# Mutating a minibinder against dynein light chain

The target is dynein light chain.

Target sequence: MADKSELNINSNDKVVVKSVDMADEQQEVAIQLAQTSLAKFTTEKDVAANIKKEFDRKYLPNWHCIVGRSFGSYVTHETRQFIYFYVNDTAILLFKTS

Starting binder sequence: MSKLKTTQVFDPEAFEGLSEERIEAIRERMRAIAADESLEGTYSPDDEEGAVRLSLEDEEGRELARIVVYRDRSGRFHVVARNPADLAR

Predicted structure:
Amino acid sequence: MADKSELNINSNDKVVVKSVDMADEQQEVAIQLAQTSLAKFTTEKDVAANIKKEFDRKYLPNWHCIVGRSFGSYVTHETRQFIYFYVNDTAILLFKTS
Amino acid sequence: MSKLKTTQVFDPEAFEGLSEERIEAIRERMRAIAADESLEGTYSPDDEEGAVRLSLEDEEGRELARIVVYRDRSGRFHVVARNPADLAR
């Protein structure tokens, strides 16, 4: 019974996309990865590092990820490669530069 | 295909308790920092070694925002502002 969490990791989380310039399929990858990373790692730094590494692997560098409580940001990113969203009370900023 | 876009996201809840004038001052400071070519650092969103940390303070020296500046490989600055009350310090 122990490892059915992959089916339910996301079932109780509240996800809110605050700002986005990203294809729907890629948004879903970002959200699911954030949910699993938050469940797996205990620090915001480790969560951000995991998200960045996986996005670099899947979509090529250079992705940048910041994780924390709510914050402001001013970033220049490639078009269609930006998302800012919450999983519960945790804010995630994810965007790509050249 | 890819073009660059500058996005400023400022969640109102991030700085609850500040006047609108102070919030706009933070936003303006972030834009000014992003344009400042004199800053140095290696950009890494998960590596504080390359980030520049700045404080925005009021006239009495109280910190209104903690600002972290990242420099990407193309030399552009990316600016993140956090409420000091949200930091575990």

Nothing here is measured: all structures and effects on binding are computed predictions.

## Trial 1

Compared with the starting design, the Gln8Glu, Phe77Tyr and Asp86Glu variant ranks about equally for predicted binding. Binder position 8 still rests against target Tyr74, while position 77 loses a marginal contact with that ring. Binder Glu86 trades a salt bridge with target Arg69 for a hydrogen bond to its backbone, and approaches the similarly charged target Glu44. The starting design remains the current lead.

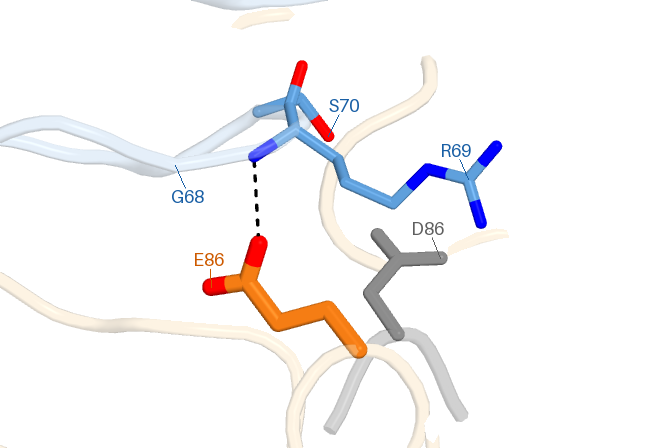
Asp86Glu beside target Gly68, Arg69 and Ser70, with the old side chain gray, the new one orange and target residues blue. Throughout, dashed lines are the polar contacts of just the one model drawn; only those that persist from model to model count as bonds in the text.

## Trial 2

This trial tries Phe15Ser, Ala34Phe and Val79Tyr; modelled binding drops sharply. In the current lead, Phe15 grazes target Gly72, Ala34 lies against target Tyr74, and Val79 pairs with that tyrosine's backbone. Two added rings may crowd this area, but the variant has no reliable bound structure to confirm it.

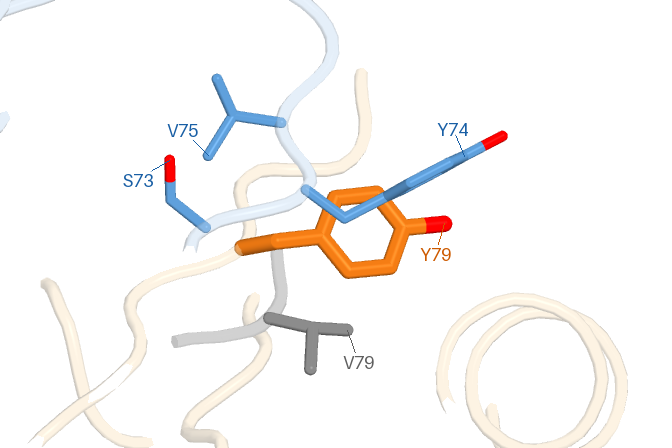
Val79Tyr, overlaid on the current lead's pose, near target Ser73, Tyr74 and Val75.

## Trial 3

With Met30Gln, Arg73Met and His78Tyr, predicted binding weakens. Binder Met30 originally covers target Gly72 through Tyr74, binder His78 meets target Val75, Thr76 and Phe95, and binder Arg73 hardly reaches the target. The variant's placement is uncertain. Glutamine may be too polar for the first patch, or tyrosine too long for the second.

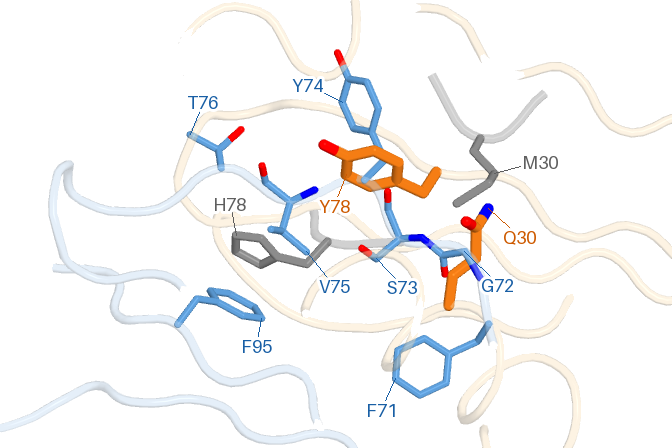
His78Tyr and Met30Gln, overlaid on the current lead's pose, with target Phe71 through Thr76 and Phe95.

## Trial 4

The Lys3Glu, Val9Gln and Leu87Ala variant's predicted affinity is far higher than the current lead's. On the binder's first strand, Gln9 preserves valine's backbone pairing with target Ser73 and its contact with target Phe82 and Tyr84. It also adds hydrogen bonds to target Ser73 and the backbone of target Phe71.

Binder position 3 keeps its backbone pairing with target Thr79, and position 87 has no lasting contact either way. Gln9, whose amide can both donate and accept hydrogen bonds, is thus the likeliest contributor, though it is not tested alone. All three mutations carry forward.

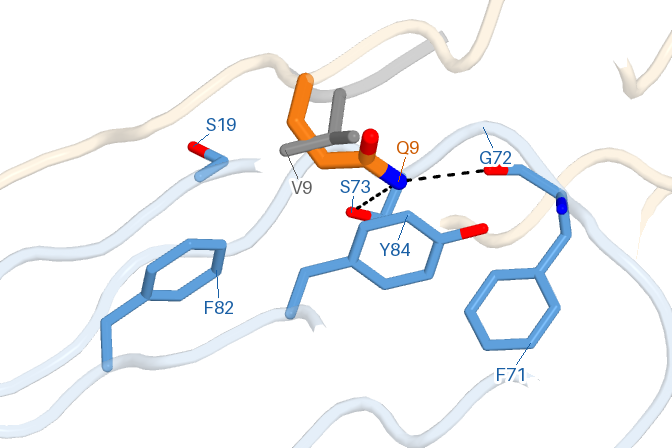
Val9Gln among target Phe71, Ser73, Phe82 and Tyr84.

## Trial 5

The model says Leu4Thr, Lys5Thr and Ser74Asn greatly weaken the interface. In the current lead, Leu4 lies across target Thr76 and Glu78, Lys5 pairs with target His77 and forms a salt bridge to target Asp21, and Ser74 has no stable partner. Both threonines shorten contacting side chains, but without a dependable pose the responsible change is unclear.

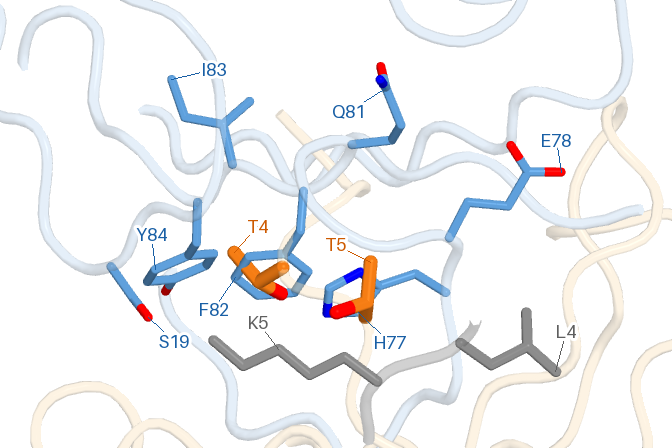
Leu4Thr and Lys5Thr, overlaid on the current lead's pose, near target His77, Glu78 and Phe82.

## Trial 6

Relative to the current lead, the binder carrying Glu3Asp, Thr7Asn and Ala81Phe shows a large loss of predicted affinity. The original residues pair with the backbones of target Thr79, Val75 and Gly72, respectively, and binder Thr7 also hydrogen-bonds to target His77. No convincing complex emerges. Asparagine favors strands less than threonine does, and phenylalanine may not fit at position 81, so either could disturb the pairing.

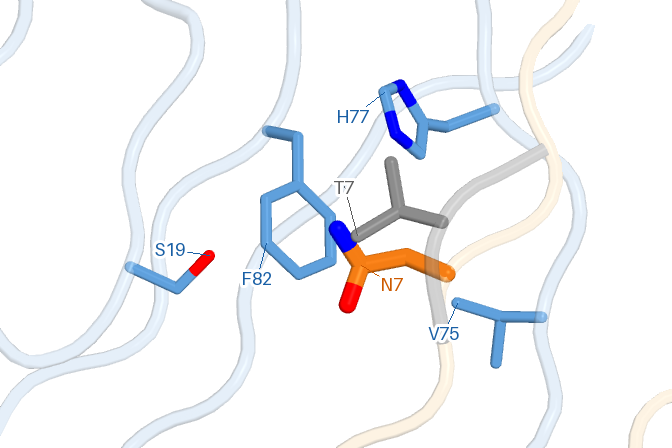
Thr7Asn with target Ser19, Val75, His77 and Phe82.

## Trial 7

Set against the current lead, the Ala34Ser, Asp46Arg and Ala81Val variant ranks far lower for predicted binding. Its bound arrangement is unresolved. Binder Asp46 has no steady contact to lose, whereas serine puts a polar group where binder Ala34 touches target Tyr74. Valine adds bulk where the binder's fourth strand pairs with target Gly72, again suggesting limited room.

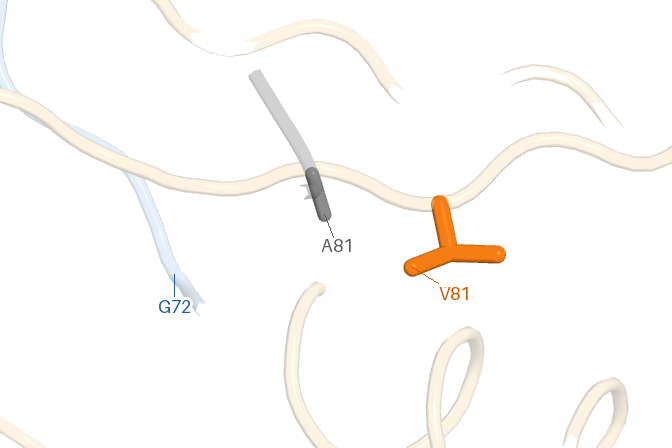
Ala81Val, overlaid on the current lead's pose, beside target Gly72.

## Trial 8

Next come Glu3Lys, Lys5Ala and Asp86Glu; binding falls steeply, per the model. The current lead's Lys5 and Asp86 form salt bridges with target Asp21 and Arg69, and its Glu3 pairs with target Thr79. The variant cannot be placed reliably. Since binder Lys3 and Glu86 coexist in trial 1, suspicion leans toward Ala5, a weak strand former with little surface to offer target His77.

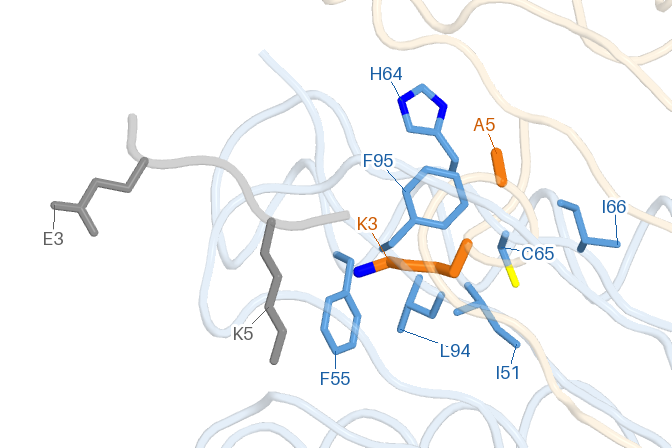
Lys5Ala and Glu3Lys, overlaid on the current lead's pose, with target residues including His64, Ile66 and Phe95.

## Trial 9

With Glu13Asp, Ala14Leu and Arg89Ile, computed binding weakens greatly. Beforehand, binder Glu13 hydrogen-bonds to target Tyr86, binder Ala14 nestles against target Ser70 and Phe71, and binder Arg89 forms a salt bridge with target Glu44. Shorter reach, crowding and lost charge are all plausible causes, and there is no trustworthy structure to separate them.

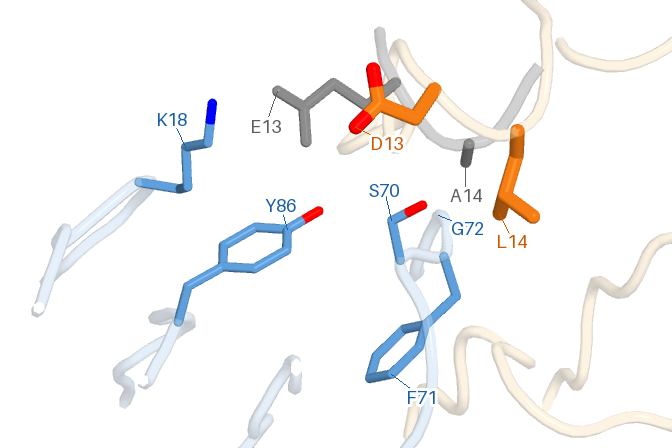
Ala14Leu and Glu13Asp, overlaid on the current lead's pose, near target Ser70, Phe71 and Tyr86.

## Trial 10

For the Leu4Trp, Gln9Trp and Asp46Gln variant, expected affinity is far below the current lead's. Binder Trp4 extends its contacts to target His77, Thr97 and Ser98, while binder Gln46 reaches target Lys52 and Cys65. Binder Trp9 keeps its backbone pairing and touches target Lys18, Ser19 and Tyr84, but loses glutamine's additional hydrogen bonds and its contact with target Phe82. Broader contact apparently does not replace a precise polar fit.

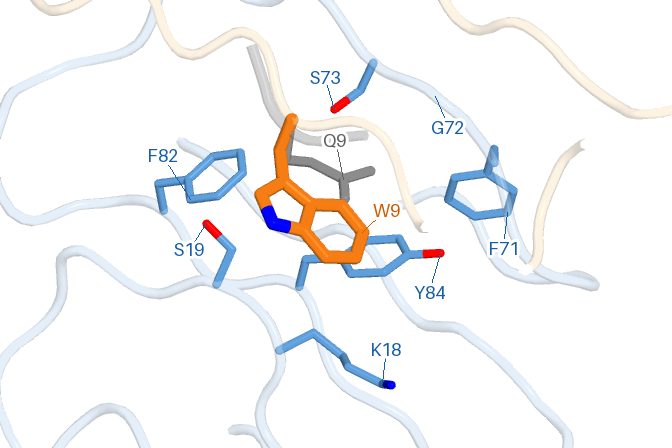
Gln9Trp among target Lys18, Ser19, Ser73, Phe82 and Tyr84.

## Trial 11

According to the model, Asp11Tyr, Arg31Gln and Glu49Lys severely weaken the interface. In the current lead, Asp11 hydrogen-bonds to target Tyr84 and Tyr86, Arg31 leans on target Tyr74, and Glu49 only brushes target Lys45. The new contacts are uncertain, but a compact carboxylate suits two tyrosine hydroxyls, making its replacement a plausible cost.

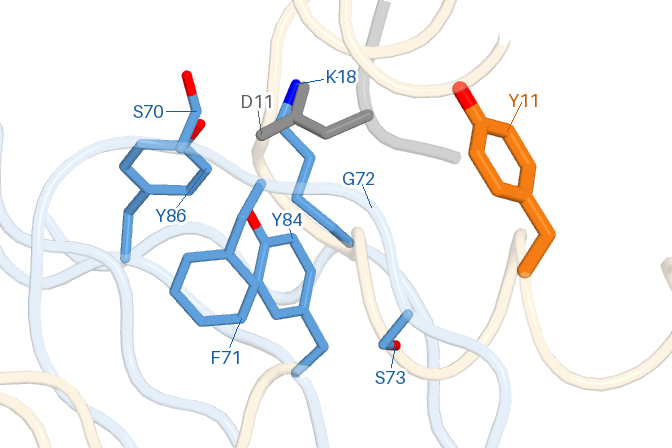
Asp11Tyr, overlaid on the current lead's pose, near target Ser70, Tyr84 and Tyr86.

## Trial 12

Compared with the current lead, the binder carrying Phe10Ala, Glu13Tyr and Asp46Glu loses much of its predicted affinity. It finds no well-defined position on the target. Of the original residues, only Glu13 has a firm contact, with target Tyr86; binder Phe10 merely skims target Gly72. These contacts explain little, although removing the phenylalanine ring might unsettle the binder's own fold.

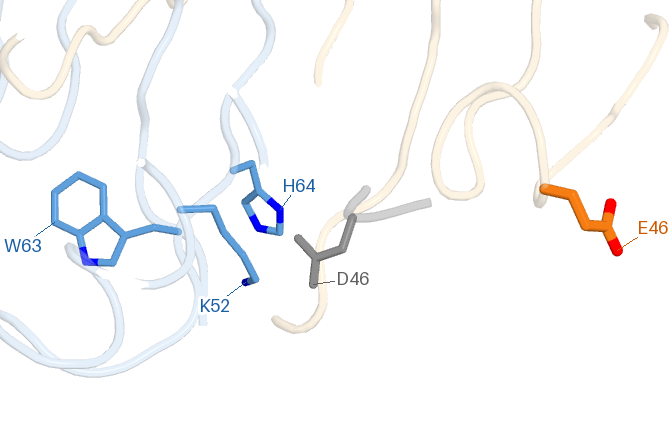
Asp46Glu, overlaid on the current lead's pose, with target Lys52, Trp63 and His64.

## Trial 13

Benchmarked against the current lead, the Gln9Met, Met30Leu and Arg76His variant ranks far lower for modelled binding. Methionine approximates glutamine's size but lacks the amide that suits target Phe71 and Ser73. The other mutations alter side chains lying on target Gly72 through Tyr74 and on target Thr76. With no credible pose, the missing amide is only a suspect.

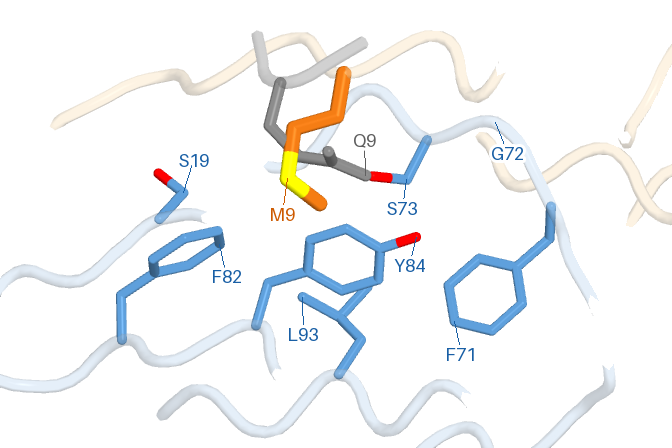
Gln9Met among target Phe71, Ser73, Phe82, Tyr84 and Leu93.

## Trial 14

This trial introduces Lys5Gln, Gln9His and Asp11Leu; predicted binding drops heavily. The variant's geometry is unreliable, but chemistry suggests reasons. Leucine cannot supply binder Asp11's hydrogen bonds to target Tyr84 and Tyr86, and histidine's rigid ring may miss the partners of binder Gln9. Binder position 5 also loses the charge that pairs with target Asp21, at unknown cost.

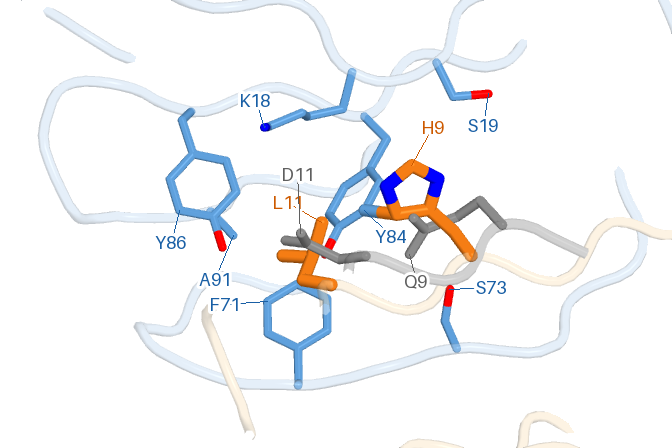
Gln9His and Asp11Leu with target Phe71, Ser73, Tyr84 and Tyr86.

## Trial 15

With Arg31Gln, Pro45Ser and Ala81Ile, binding is predicted to weaken greatly. No clear complex results. In the current lead, Arg31 contacts target Tyr74, Pro45 has no consistent partner, and Ala81 pairs with target Gly72. Phenylalanine, valine and isoleucine at position 81 all accompany large losses, suggesting that it needs to stay small. However, Arg31Gln also appears in trial 11 and may share the blame.

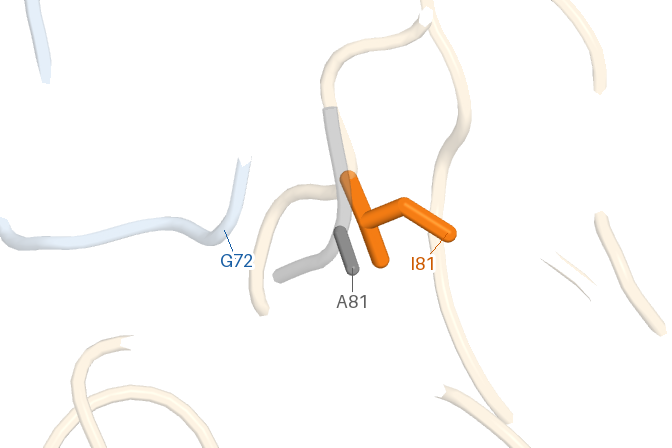
Ala81Ile beside target Gly72.

## Trial 16

The Lys5Thr, Gln8Met and His78Leu variant's computed affinity is far above the current lead's. Binder Leu78 gives up histidine's hydrogen bond to target Thr76, keeps target Val75 and Phe95, and adds target Ile66. That nonpolar patch plausibly prefers leucine to a polar ring. Binder Met8 stays against target Tyr74, offering a more hydrophobic surface. Binder Thr5 retains its pairing with target His77 without the salt bridge to target Asp21, which appears dispensable here.

Elsewhere, binder Tyr43 gains contact with target His64 and Thr97, and binder Phe77 with target Tyr74, while binder Thr6, Met30 and Arg89 each lose an interaction. No single mutation can take the credit, and all three carry forward.

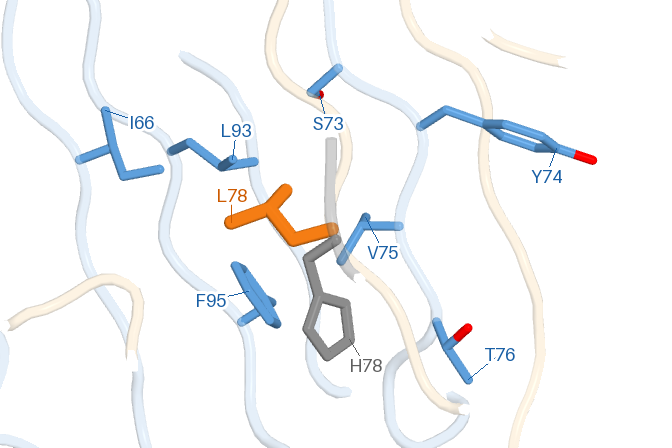
His78Leu among target Ile66, Val75, Thr76 and Phe95.

## Trial 17

The model predicts that Arg22Gln, Arg27Glu and Ser74Asn weaken the interface. None of these binder positions, two in the first helix and one in a loop, engages the target steadily before or after. Binder Tyr43 loses contact with target His64, which hints at an indirect effect, but the contacts offer no direct explanation.

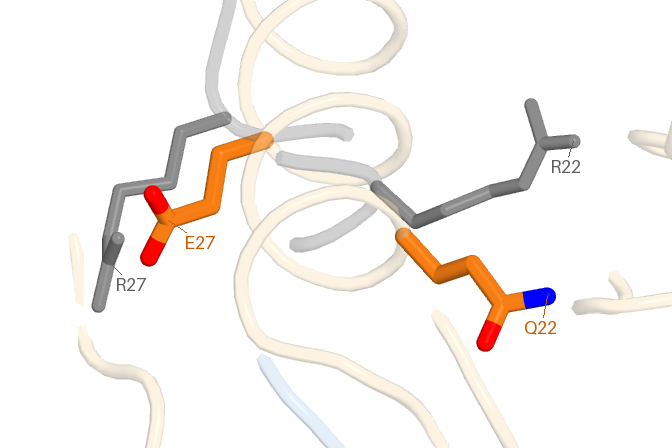
Arg22Gln and Arg27Glu, with no target residue near enough to draw.

## Trial 18

Against the current lead, the binder carrying Phe10Ile, Arg31Glu and Leu78His shows a large loss of modelled affinity. Its pose is undetermined. Restoring histidine presumably sacrifices leucine's fit against target Ile66, Val75 and Phe95. Yet earlier leads dock with His78, so reversing the charge beside target Tyr74, or reshaping binder position 10 near target Gly72, probably contributes.

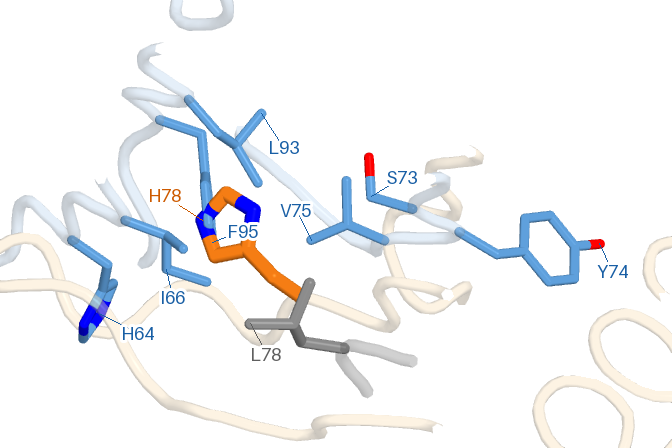
Leu78His, overlaid on the current lead's pose, near target Ile66, Val75 and Phe95.

## What the predictions favor

The best design comes from trial 16 and ranks far above the start for predicted binding. It carries Lys3Glu, Lys5Thr, Gln8Met, Val9Gln, His78Leu and Leu87Ala.

Final binder sequence: MSELTTTMQFDPEAFEGLSEERIEAIRERMRAIAADESLEGTYSPDDEEGAVRLSLEDEEGRELARIVVYRDRSGRFLVVARNPADAAR

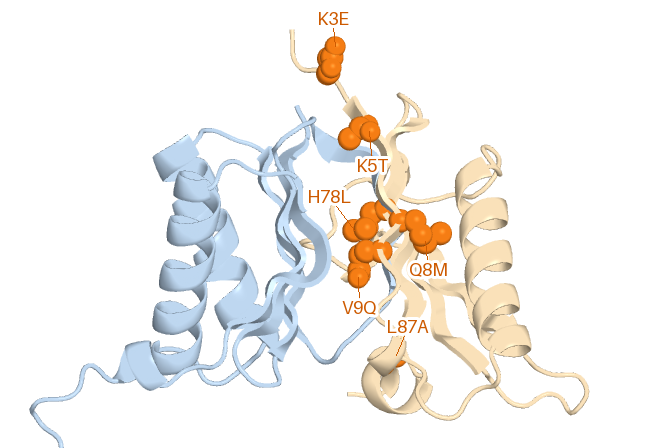
The final complex, with the target pale blue, the binder pale orange and side chains that differ from the start as orange spheres.

The confidently predicted interface rests on backbone pairing along both sides of one target strand. Binder positions 5, 7 and 9 pair with target His77, Val75 and Ser73, while binder positions 77, 79 and 81 pair with target Thr76, Tyr74 and Gly72.

Because mutations arrive in groups, side-chain preferences are inferences. The predictions favor polar groups with specific partners: glutamine at binder position 9 for target Ser73 and the Phe71 backbone, aspartate at 11 for target Tyr84 and Tyr86, and threonine at 7 for target His77. They favor leucine at binder position 78 for the patch of target Ile66, Val75 and Phe95, and a shell of binder Met8, Arg31, Ala34 and Phe77 around target Tyr74. Threonine serves at binder position 5 without a salt bridge.

The predictions argue against enlarging binder Ala81, and more tentatively Ala14 or Ala34. They also disfavor replacing binder Gln9 or Asp11, even with larger side chains that offer more surface. This target appears to reward intact backbone pairing, small residues where the chains run close, and hydrophobic side chains sized to their patch.